# Side-chain replacements in an antibody Fv against a Gemmatimonadota peptidase M15A domain protein

The target is a peptidase M15A C-terminal domain-containing protein from unclassified Gemmatimonadota.

Target sequence: MMTVAQFAEAVHQYERHFGASETSGFRTPVHNRFEGGQPDSAHLFGLARDLVYDGAVPPLNDVQSFAAPLGLMVIRETDKPHDHIQPTGWKVWVAEHADLIPRVT

Starting Fv, with heavy (HC) and light (LC) chains each numbered sequentially: VH: EVQLVESGGGLVQPGGSLRLSCAASGFTFSEYSMSWVRQAPGKGLEWVASIYIRSGGKDYADSVKGRFTISADTSKNTAYLQMNSLRAEDTAVYYCARSKIFNPKFDLWGQGTLVTVSS VL: DIQMTQSPSSLSASVGDRVTITCRASQDIEGVLAWYQQKPGKAPKLLIYSASVLQSGVPSRFSGSGSGTDFTLTISSLQPEDFATYYCQQYDDSPRTFGQGTKVEIK

Predicted structure:
Amino acid sequence: MMTVAQFAEAVHQYERHFGASETSGFRTPVHNRFEGGQPDSAHLFGLARDLVYDGAVPPLNDVQSFAAPLGLMVIRETDKPHDHIQPTGWKVWVAEHADLIPRVT
Amino acid sequence: EVQLVESGGGLVQPGGSLRLSCAASGFTFSEYSMSWVRQAPGKGLEWVASIYIRSGGKDYADSVKGRFTISADTSKNTAYLQMNSLRAEDTAVYYCARSKIFNPKFDLWGQGTLVTVSS
Amino acid sequence: DIQMTQSPSSLSASVGDRVTITCRASQDIEGVLAWYQQKPGKAPKLLIYSASVLQSGVPSRFSGSGSGTDFTLTISSLQPEDFATYYCQQYDDSPRTFGQGTKVEIK
């Protein structure tokens, strides 16, 4: 079992520190395709959060420096209204569990 | 003391087999991923295989798929690499390395064991 | 597979010099990059992870920067124990891949 509770606790620490609120977490396969997400997206496993900040958006270096020791990766895309958070090295984890993970299309 | 110790390297003929061991101590083995990384003489580093100890999830480099098998014995805190159908290009120092499940950089390495595949 | 290209392949420097090594990924790896130091006959040692986070016990003269595809390792004042080969590594996607290495030698 992936440690969903450990991920949630790490994200909660991040949210408290920066003053952030979640806009997305777990996605169904249909919802994920509607949002344009990849079939192996961390959202499908409850291991992703999309966040917005309650105040000013913190500098990317600040959020990445805080998140990295927690094992979290923060992705900020120019045209997206939120930051995306998932475990660092998620794709490595997926590759190492490919035979153990049912894929839903 | 936190450490990894490889053993089992040696000289073997092409087509032969060898089993490497990586004995872990000083940390909770089941909380980590274990990997084998090799370095041919005078060359860089190449990831070979990984196993997540708790889940049993495994992956292999394309160059070794079907020939190498990674495994672990949690009662002995030991990971293994079974190497079959060895080729000259498999000649390298083989390191075992530890990664966390999140953020899987290699944060602890053994001293390595030399495998020489030669006629 | 993500190719990692280091520059330069080797350099000569004196004790006290500022040394900069670069690493380029063939695709965006965000900041999921580590730097390792390896001395002859020894295993690699982790210096920096997540592009810029210093591993515990590593001297503060080492620093890392970059995101996306371009990354830099800097040694602010080279010490005698820093003469070694340095490798970058991406761990964003499988297979986790290393740069070809940069050898730092005494001038």

All structures and binding effects described here are computational predictions rather than experimental measurements.

## Variant 1

This variant carries HC N103L + HC P104K + LC S50T and is predicted to underperform the baseline, initially the starting Fv. In the baseline CDR-H3, HC Asn103 hydrogen-bonds to the backbone of target Ala68 and Thr88, and HC Pro104 rests on target Gly89 and Val92. LC Ser50 grazes target Ala68. The variant cannot be placed reliably, but losing the asparagine amide and the rigid proline could unsettle the loop.

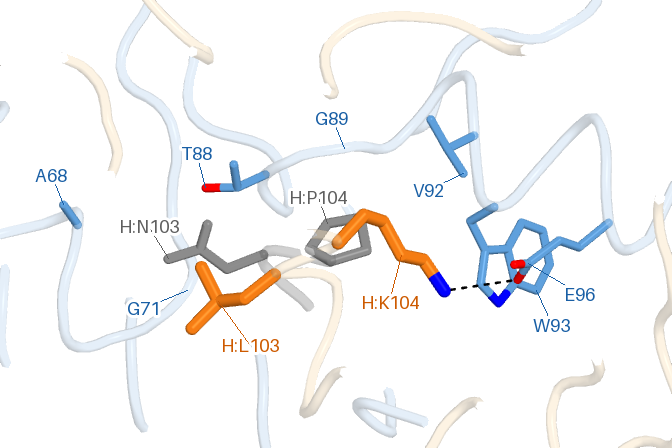
HC P104K + HC N103L near target Ala68, Thr88, Gly89 and Val92, with old side chains gray, new ones orange and target residues blue. Only one of the repeated predictions is pictured each time, with dashes for its possible hydrogen bonds; the discussion ignores those that don't recur across predictions.

## Variant 2

HC F102P + LC S94Y seems, in the model, to hurt binding severely. Baseline HC Phe102 lies against target Met2 and Pro87, while LC Ser94 only brushes target Val92 and Ala95. The new binding geometry is uncertain. Proline removes an aromatic surface and restricts the CDR-H3 backbone, although the bulky tyrosine may also contribute.

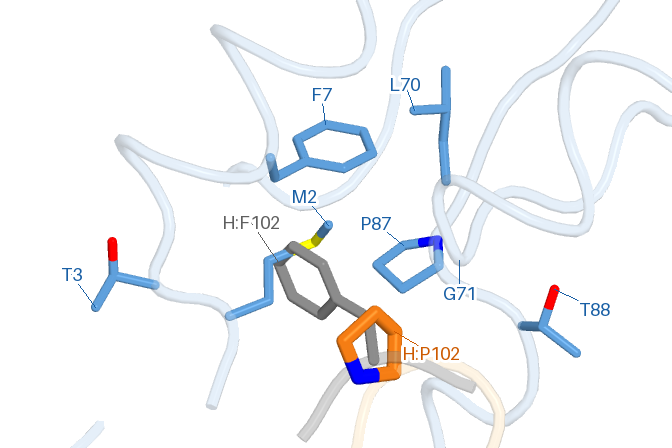
HC F102P with target Met2, Pro87 and Thr88.

## Variant 3

For HC S55T + HC K58R, the predicted binding verdict is steady, and the baseline stands. In CDR-H2, HC Thr55 keeps the serine's hydrogen bond to target His97 and adds packing against it. HC Arg58, like lysine, bonds to target Glu96 backbone to backbone. The tolerance probably reflects a retained hydroxyl and a bond that needs no particular side chain.

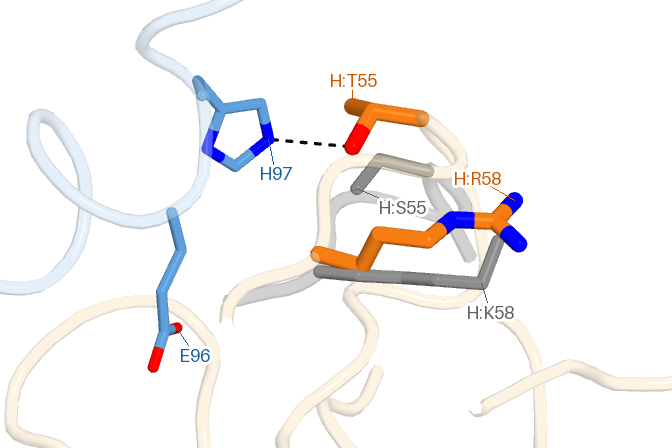
HC S55T + HC K58R with target Glu96 and His97.

## Variant 4

Modeling suggests that, upon HC N103A + LC Y49S + LC S50I, the binder loses affinity. Alanine cannot make the side-chain hydrogen bonds available to HC Asn103. Framework LC Tyr49 and neighboring LC Ser50 lightly touch the target helix at Ala68, with the tyrosine also reaching Pro69. No dependable pose emerges, so the loss cannot be assigned to one replacement.

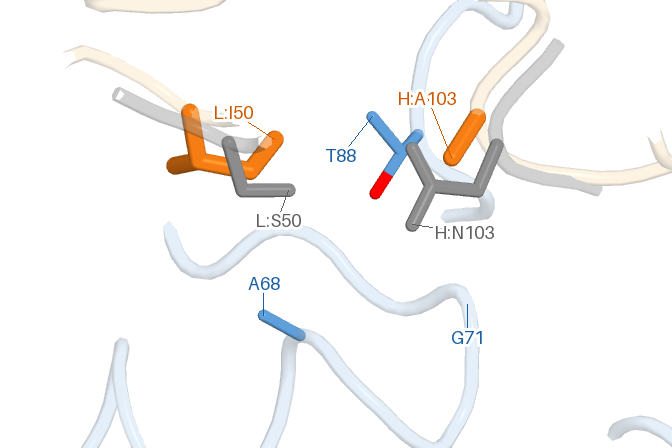
HC N103A + LC S50I with target Ala68, Gly71 and Thr88.

## Variant 5

Here the binder carries LC Y91F + LC D93Y, and its computed binding falls far below the baseline. In CDR-L3, LC Tyr91 originally skims target Thr88, Gly89 and Val92, and LC Asp93 lies against target Lys91. The variant's placement is unresolved. Removing an acid beside that lysine may be costly, as may removing the tyrosine hydroxyl.

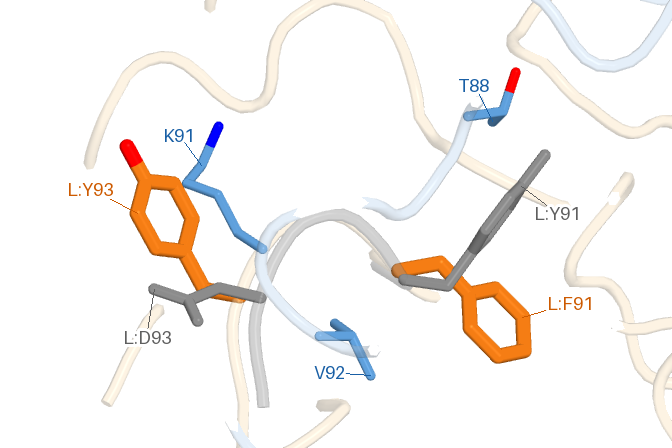
LC D93Y + LC Y91F with target Thr88, Lys91 and Val92.

## Variant 6

HC F102W + LC E30Y appears to help predicted binding, and the pair enters the baseline. HC Trp102 retains packing on target Met2 and Pro87, extends it to Gly89, Trp90 and Trp93, and hydrogen-bonds to the Met2 backbone. The indole offers more surface than phenylalanine, plus an NH donor.

In CDR-L1, LC Tyr30 covers target Ile75 as well as Met73, which the glutamate already touched, and its backbone bonds to target Gln64. Both rings plausibly suit these largely nonpolar patches.

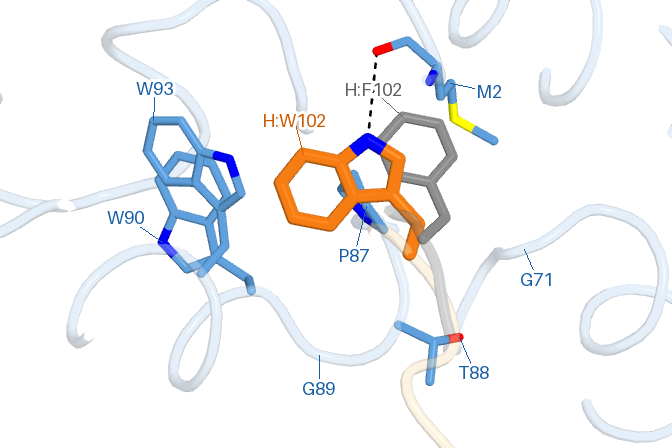
HC F102W with target Met2, Pro87, Gly89, Trp90 and Trp93.

## Variant 7

The computed verdict on HC D59V + LC D93P + LC S94D is sharply worsened binding. In the baseline, HC Asp59 contacts target Ala95 and Glu96, LC Asp93 meets target Lys91, and LC Ser94 sits at the edge of target Val92 and Ala95. The model finds no convincing arrangement for the variant. Proline may distort CDR-L3, and the new aspartate may sit unfavorably near target Glu96.

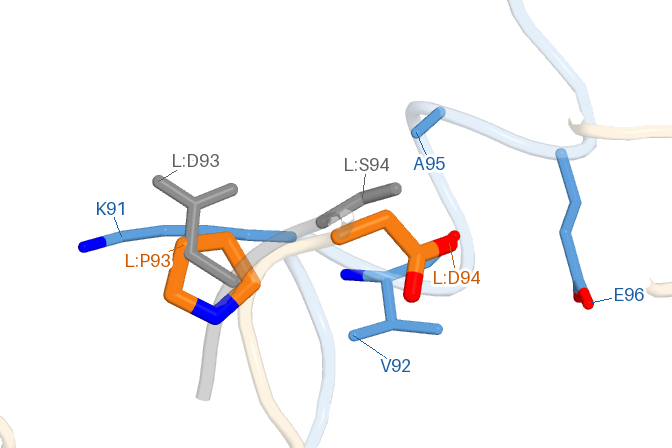
LC D93P + LC S94D, laid onto the earlier design's pose, with target Lys91, Val92, Ala95 and Glu96.

## Variant 8

Upon HC W102F + LC Y30G, the modeled binder loses affinity. HC Phe102 touches only target Met2 and Pro87, giving up the tryptophan's hydrogen bond and wider packing. LC Gly30 makes no persistent contact, leaving target Gln64, Met73 and Ile75 without this partner. The result supports large rings at these sites without separating their contributions.

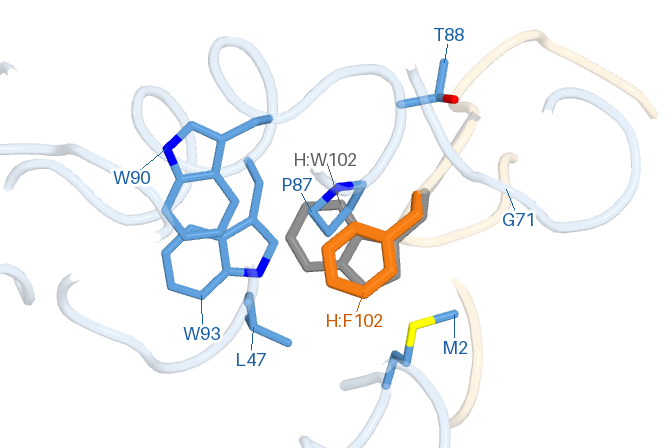
HC W102F with target Met2, Pro87, Trp90 and Trp93.

## Variant 9

The binder carrying LC S52R + LC D92Y is predicted to outperform the baseline and replaces it. In CDR-L2, LC Ser52 scarcely reaches target Ser65, whereas the longer arginine packs against and hydrogen-bonds to target Asn61. LC Tyr92 trades the aspartate's salt bridge with target Lys91 for packing on Lys91 and Met73. HC Ile101 also gains contact with target Trp93. Together, the added contacts apparently outweigh the lost charge pair.

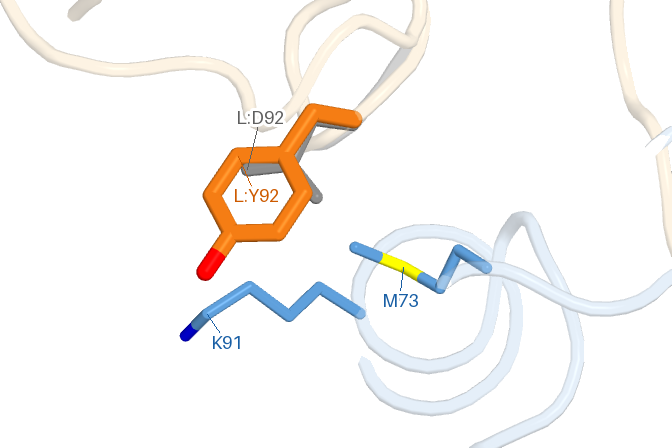
LC D92Y with target Met73 and Lys91.

## Variant 10

HC S33Y + HC Y52F + LC S50G seems to help modeled binding, and all three replacements are carried forward. In CDR-H1, HC Tyr33 exchanges the serine's hydrogen bond to target Glu96 for packing on Val92 and Glu96 and a bond to the Trp93 backbone. HC Phe52 stays on target His97, leaves Met1 and bonds to Glu96 through its backbone. LC Gly50, like serine, only grazes target Ala68.

Nearby, HC Ser50 gains a hydrogen bond to target Glu96, while HC Lys58 loses its backbone bond there. Fuller coverage of this target helix may explain the gain, but no replacement is tested alone.

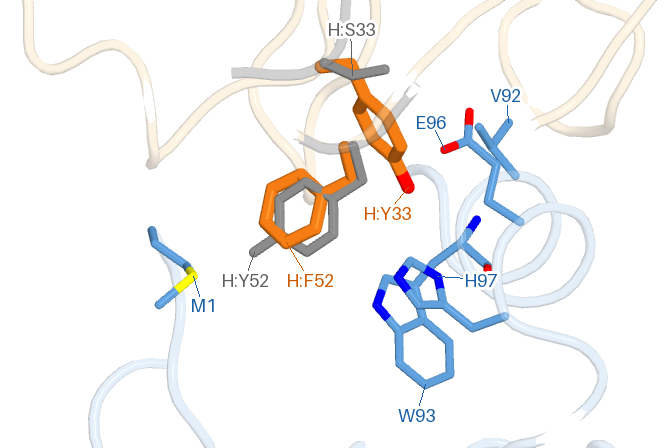
HC Y52F + HC S33Y with target Met1, Val92, Trp93, Glu96 and His97.

## Variant 11

For LC Y49K + LC R96L, the predicted verdict is much worsened binding. Baseline LC Tyr49 now packs on target Ala68 and Pro69, and LC Arg96 on target Val92. The variant yields no trustworthy complex. Lysine probably covers the nonpolar helix surface less well than a ring, and leucine removes a positive charge near target Glu96, the arginine's salt-bridge partner in the starting Fv.

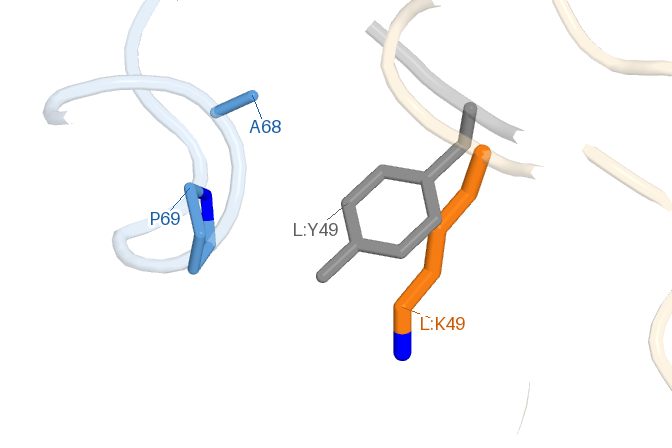
LC Y49K with target Ala68 and Pro69.

## Variant 12

Modeling suggests that, upon HC E31D + HC I101V, the binder retains its affinity, and the baseline is kept. HC Glu31 has no lasting contact, and aspartate just reaches target Met1. HC Val101 reduces the isoleucine's packing on target Met1 and Trp93 to glancing contacts with Thr88, Gly89 and Trp93. HC Phe52 picks up target Met1, and HC Lys58 takes over its backbone bonding to target Glu96, perhaps compensating.

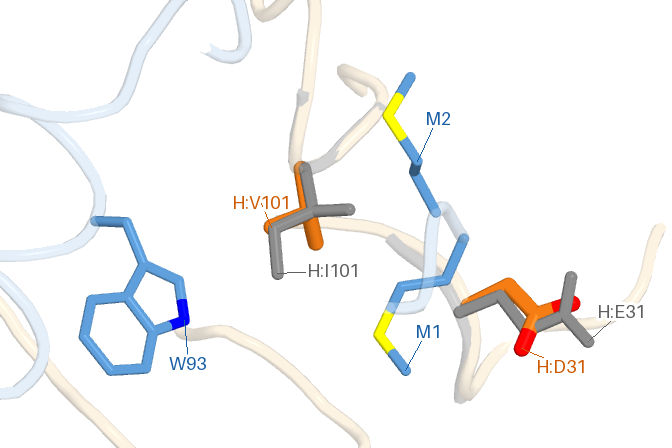
HC I101V + HC E31D with target Met1, Met2 and Trp93.

## Variant 13

This variant carries HC I51T + HC G57L + LC Y91F and is predicted to bind far less well than the baseline. HC Thr51 loses a marginal contact with target Glu96, HC Leu57 packs on target His97, which glycine only brushed, and LC Phe91 leaves target Thr88. HC Tyr33 and HC Ser50 lose their hydrogen bonds, and HC Asp59 approaches the like-charged target Glu96.

New salt bridges, from LC Arg52 to target Asp62 and LC Asp93 to target Lys91, apparently cannot compensate. LC Y91F also occurs in variant 5, making it a suspect, though an unproven one.

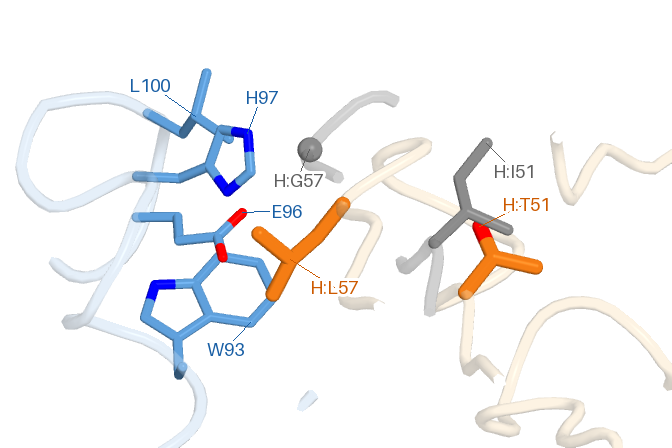
HC G57L + HC I51T with target Trp93, Glu96 and His97.

## Variant 14

LC Y30F + LC G31I + LC D93Q appears to hurt computed binding. LC Phe30 keeps the packing on target Met73 and Ile75 but loses the backbone bond to Gln64, against which the bulkier LC Ile31 now packs. LC Gln93 still meets target Lys91, without a negative charge. CDR-H3 contacts also shift from target Met1 and Met2 toward Thr3, and HC Asn103 loses its backbone bond to target Thr88, suggesting that the disturbance spreads.

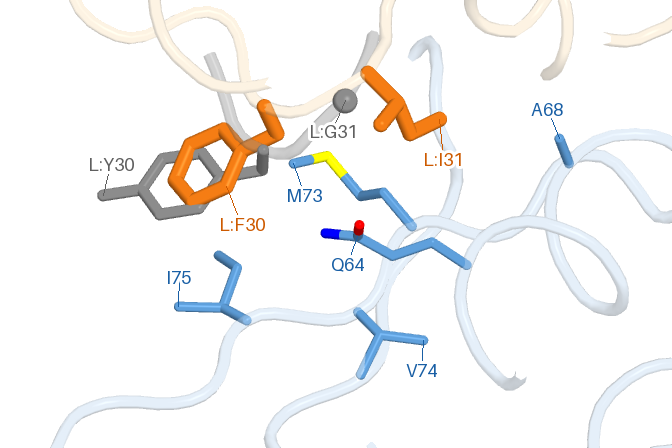
LC Y30F + LC G31I with target Gln64, Met73 and Ile75.

## Variant 15

The modeled verdict on HC K100Q + HC I101V is steady binding, so neither replacement is adopted. HC position 100 makes no stable target contact as lysine or glutamine. HC Val101 again has only slight contacts, while HC Phe52 gains target Met1 and the CDR-H2 backbone gains bonds to target Glu96. Neighboring residues seem able to offset the smaller side chain.

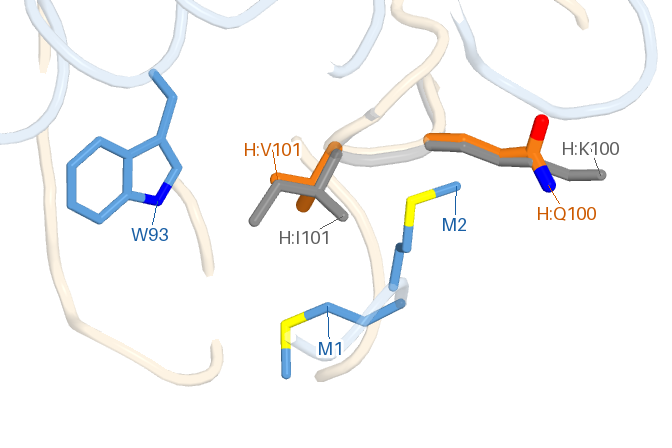
HC I101V + HC K100Q with target Met1, Met2 and Trp93.

## Variant 16

Upon HC S55G + LC G50L, the binder is predicted to lose much of its affinity. HC Gly55 lacks the hydroxyl that bonded to target His97. LC Leu50 packs on target Ala68, but HC Asn103 loses its bond to that residue's backbone, possibly through crowding. HC Ser50 also releases target Glu96, and HC Ile101 leaves target Trp93. Every variant that enlarges LC position 50 ranks lower, though always alongside other changes.

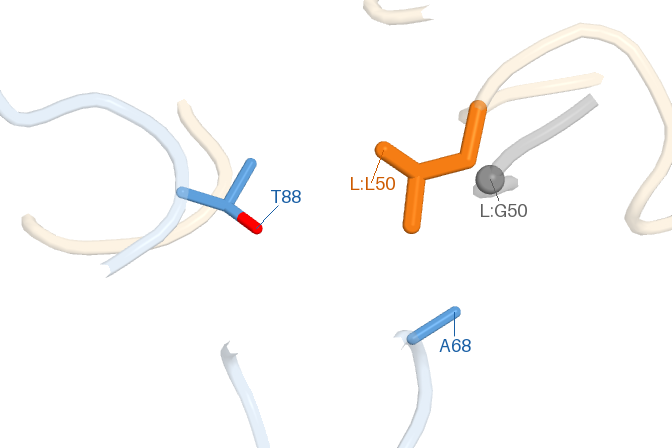
LC G50L with target Ala68 and Thr88.

## Variant 17

Carrying HC E31D + HC M34I + HC I101V, the binder matches the baseline in predicted binding and does not displace it. HC positions 31 and 34 have no sustained target contact before or after. HC Val101 keeps target Trp93 but leaves Met1, which HC Phe52 again picks up. These conservative replacements probably spare the interactions that matter most.

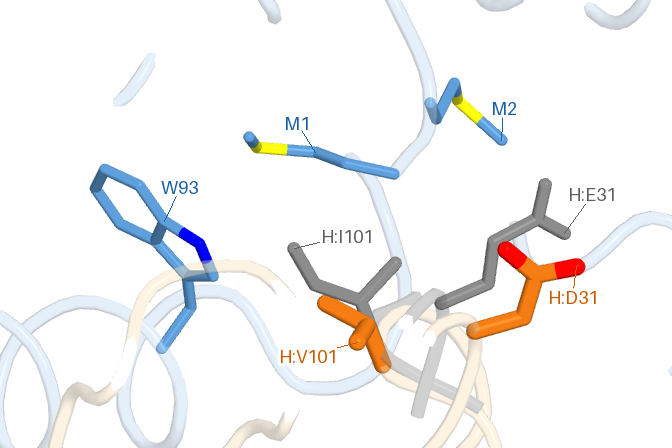
HC I101V + HC E31D with target Met1, Met2 and Trp93.

## Variant 18

HC Y33F + HC S50R seems to hurt binding in the model. HC Phe33 packs on target Val92 and Trp93 but has no hydroxyl for the Trp93 backbone. HC Arg50 replaces the serine's hydrogen bond to target Glu96 with a salt bridge, while HC Phe52 and HC Asp59 lose their contacts with that glutamate. The charge pair apparently does not repay the disrupted network.

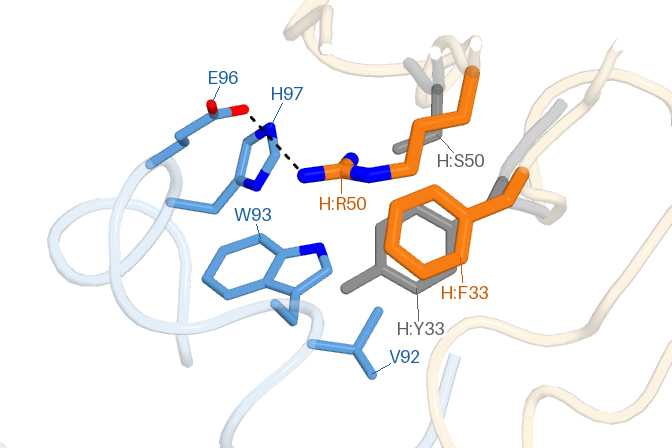
HC Y33F + HC S50R with target Val92, Trp93, Glu96 and His97.

## Final design and target preferences

The best design is variant 10, which combines HC S33Y + HC Y52F + HC F102W with LC E30Y + LC S50G + LC S52R + LC D92Y. Its interface is modeled with confidence, and its predicted binding is far better than that of the starting Fv.

Final Fv: VH: EVQLVESGGGLVQPGGSLRLSCAASGFTFSEYYMSWVRQAPGKGLEWVASIFIRSGGKDYADSVKGRFTISADTSKNTAYLQMNSLRAEDTAVYYCARSKIWNPKFDLWGQGTLVTVSS VL: DIQMTQSPSSLSASVGDRVTITCRASQDIYGVLAWYQQKPGKAPKLLIYGARVLQSGVPSRFSGSGSGTDFTLTISSLQPEDFATYYCQQYYDSPRTFGQGTKVEIK

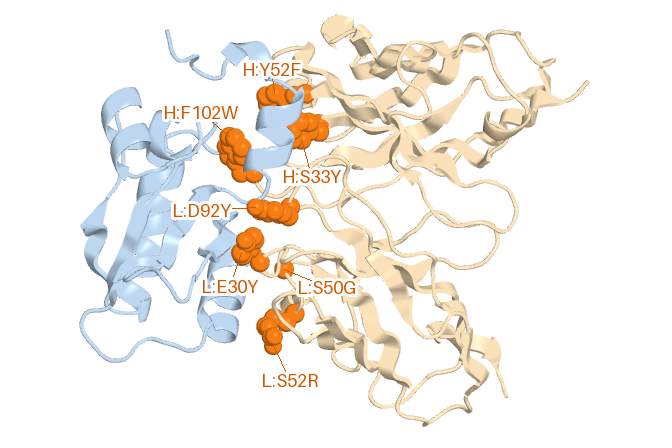
The whole final complex, with the target pale blue, the binder pale orange and side chains that differ from the start as orange spheres.

The predictions favor large aromatic side chains on the target's nonpolar patches: HC Trp102 over Met2, Pro87 and Trp90, LC Tyr30 and LC Tyr92 around Met73, and LC Tyr49 on Ala68 and Pro69. Around the target segment from Val92 to His97, they favor HC Tyr33 and HC Phe52, supported by small hydroxyl-bearing residues at HC positions 50 and 55. HC Asn103 and HC Pro104 hold CDR-H3 against target Ala68 and the Thr88 loop, while LC Arg52 reaches target Asn61 and Ser65.

Conservative changes appear tolerated at HC positions 31, 34, 55, 58, 100 and 101. Although these inferences come from combined replacements, the predictions disfavor added bulk at LC position 50, new prolines in either CDR3, loss of the hydroxyl from HC Tyr33 or LC Tyr91, and replacement of LC Asp93 or LC Arg96. They also argue against gaining a salt bridge at the expense of surrounding packing and hydrogen bonds.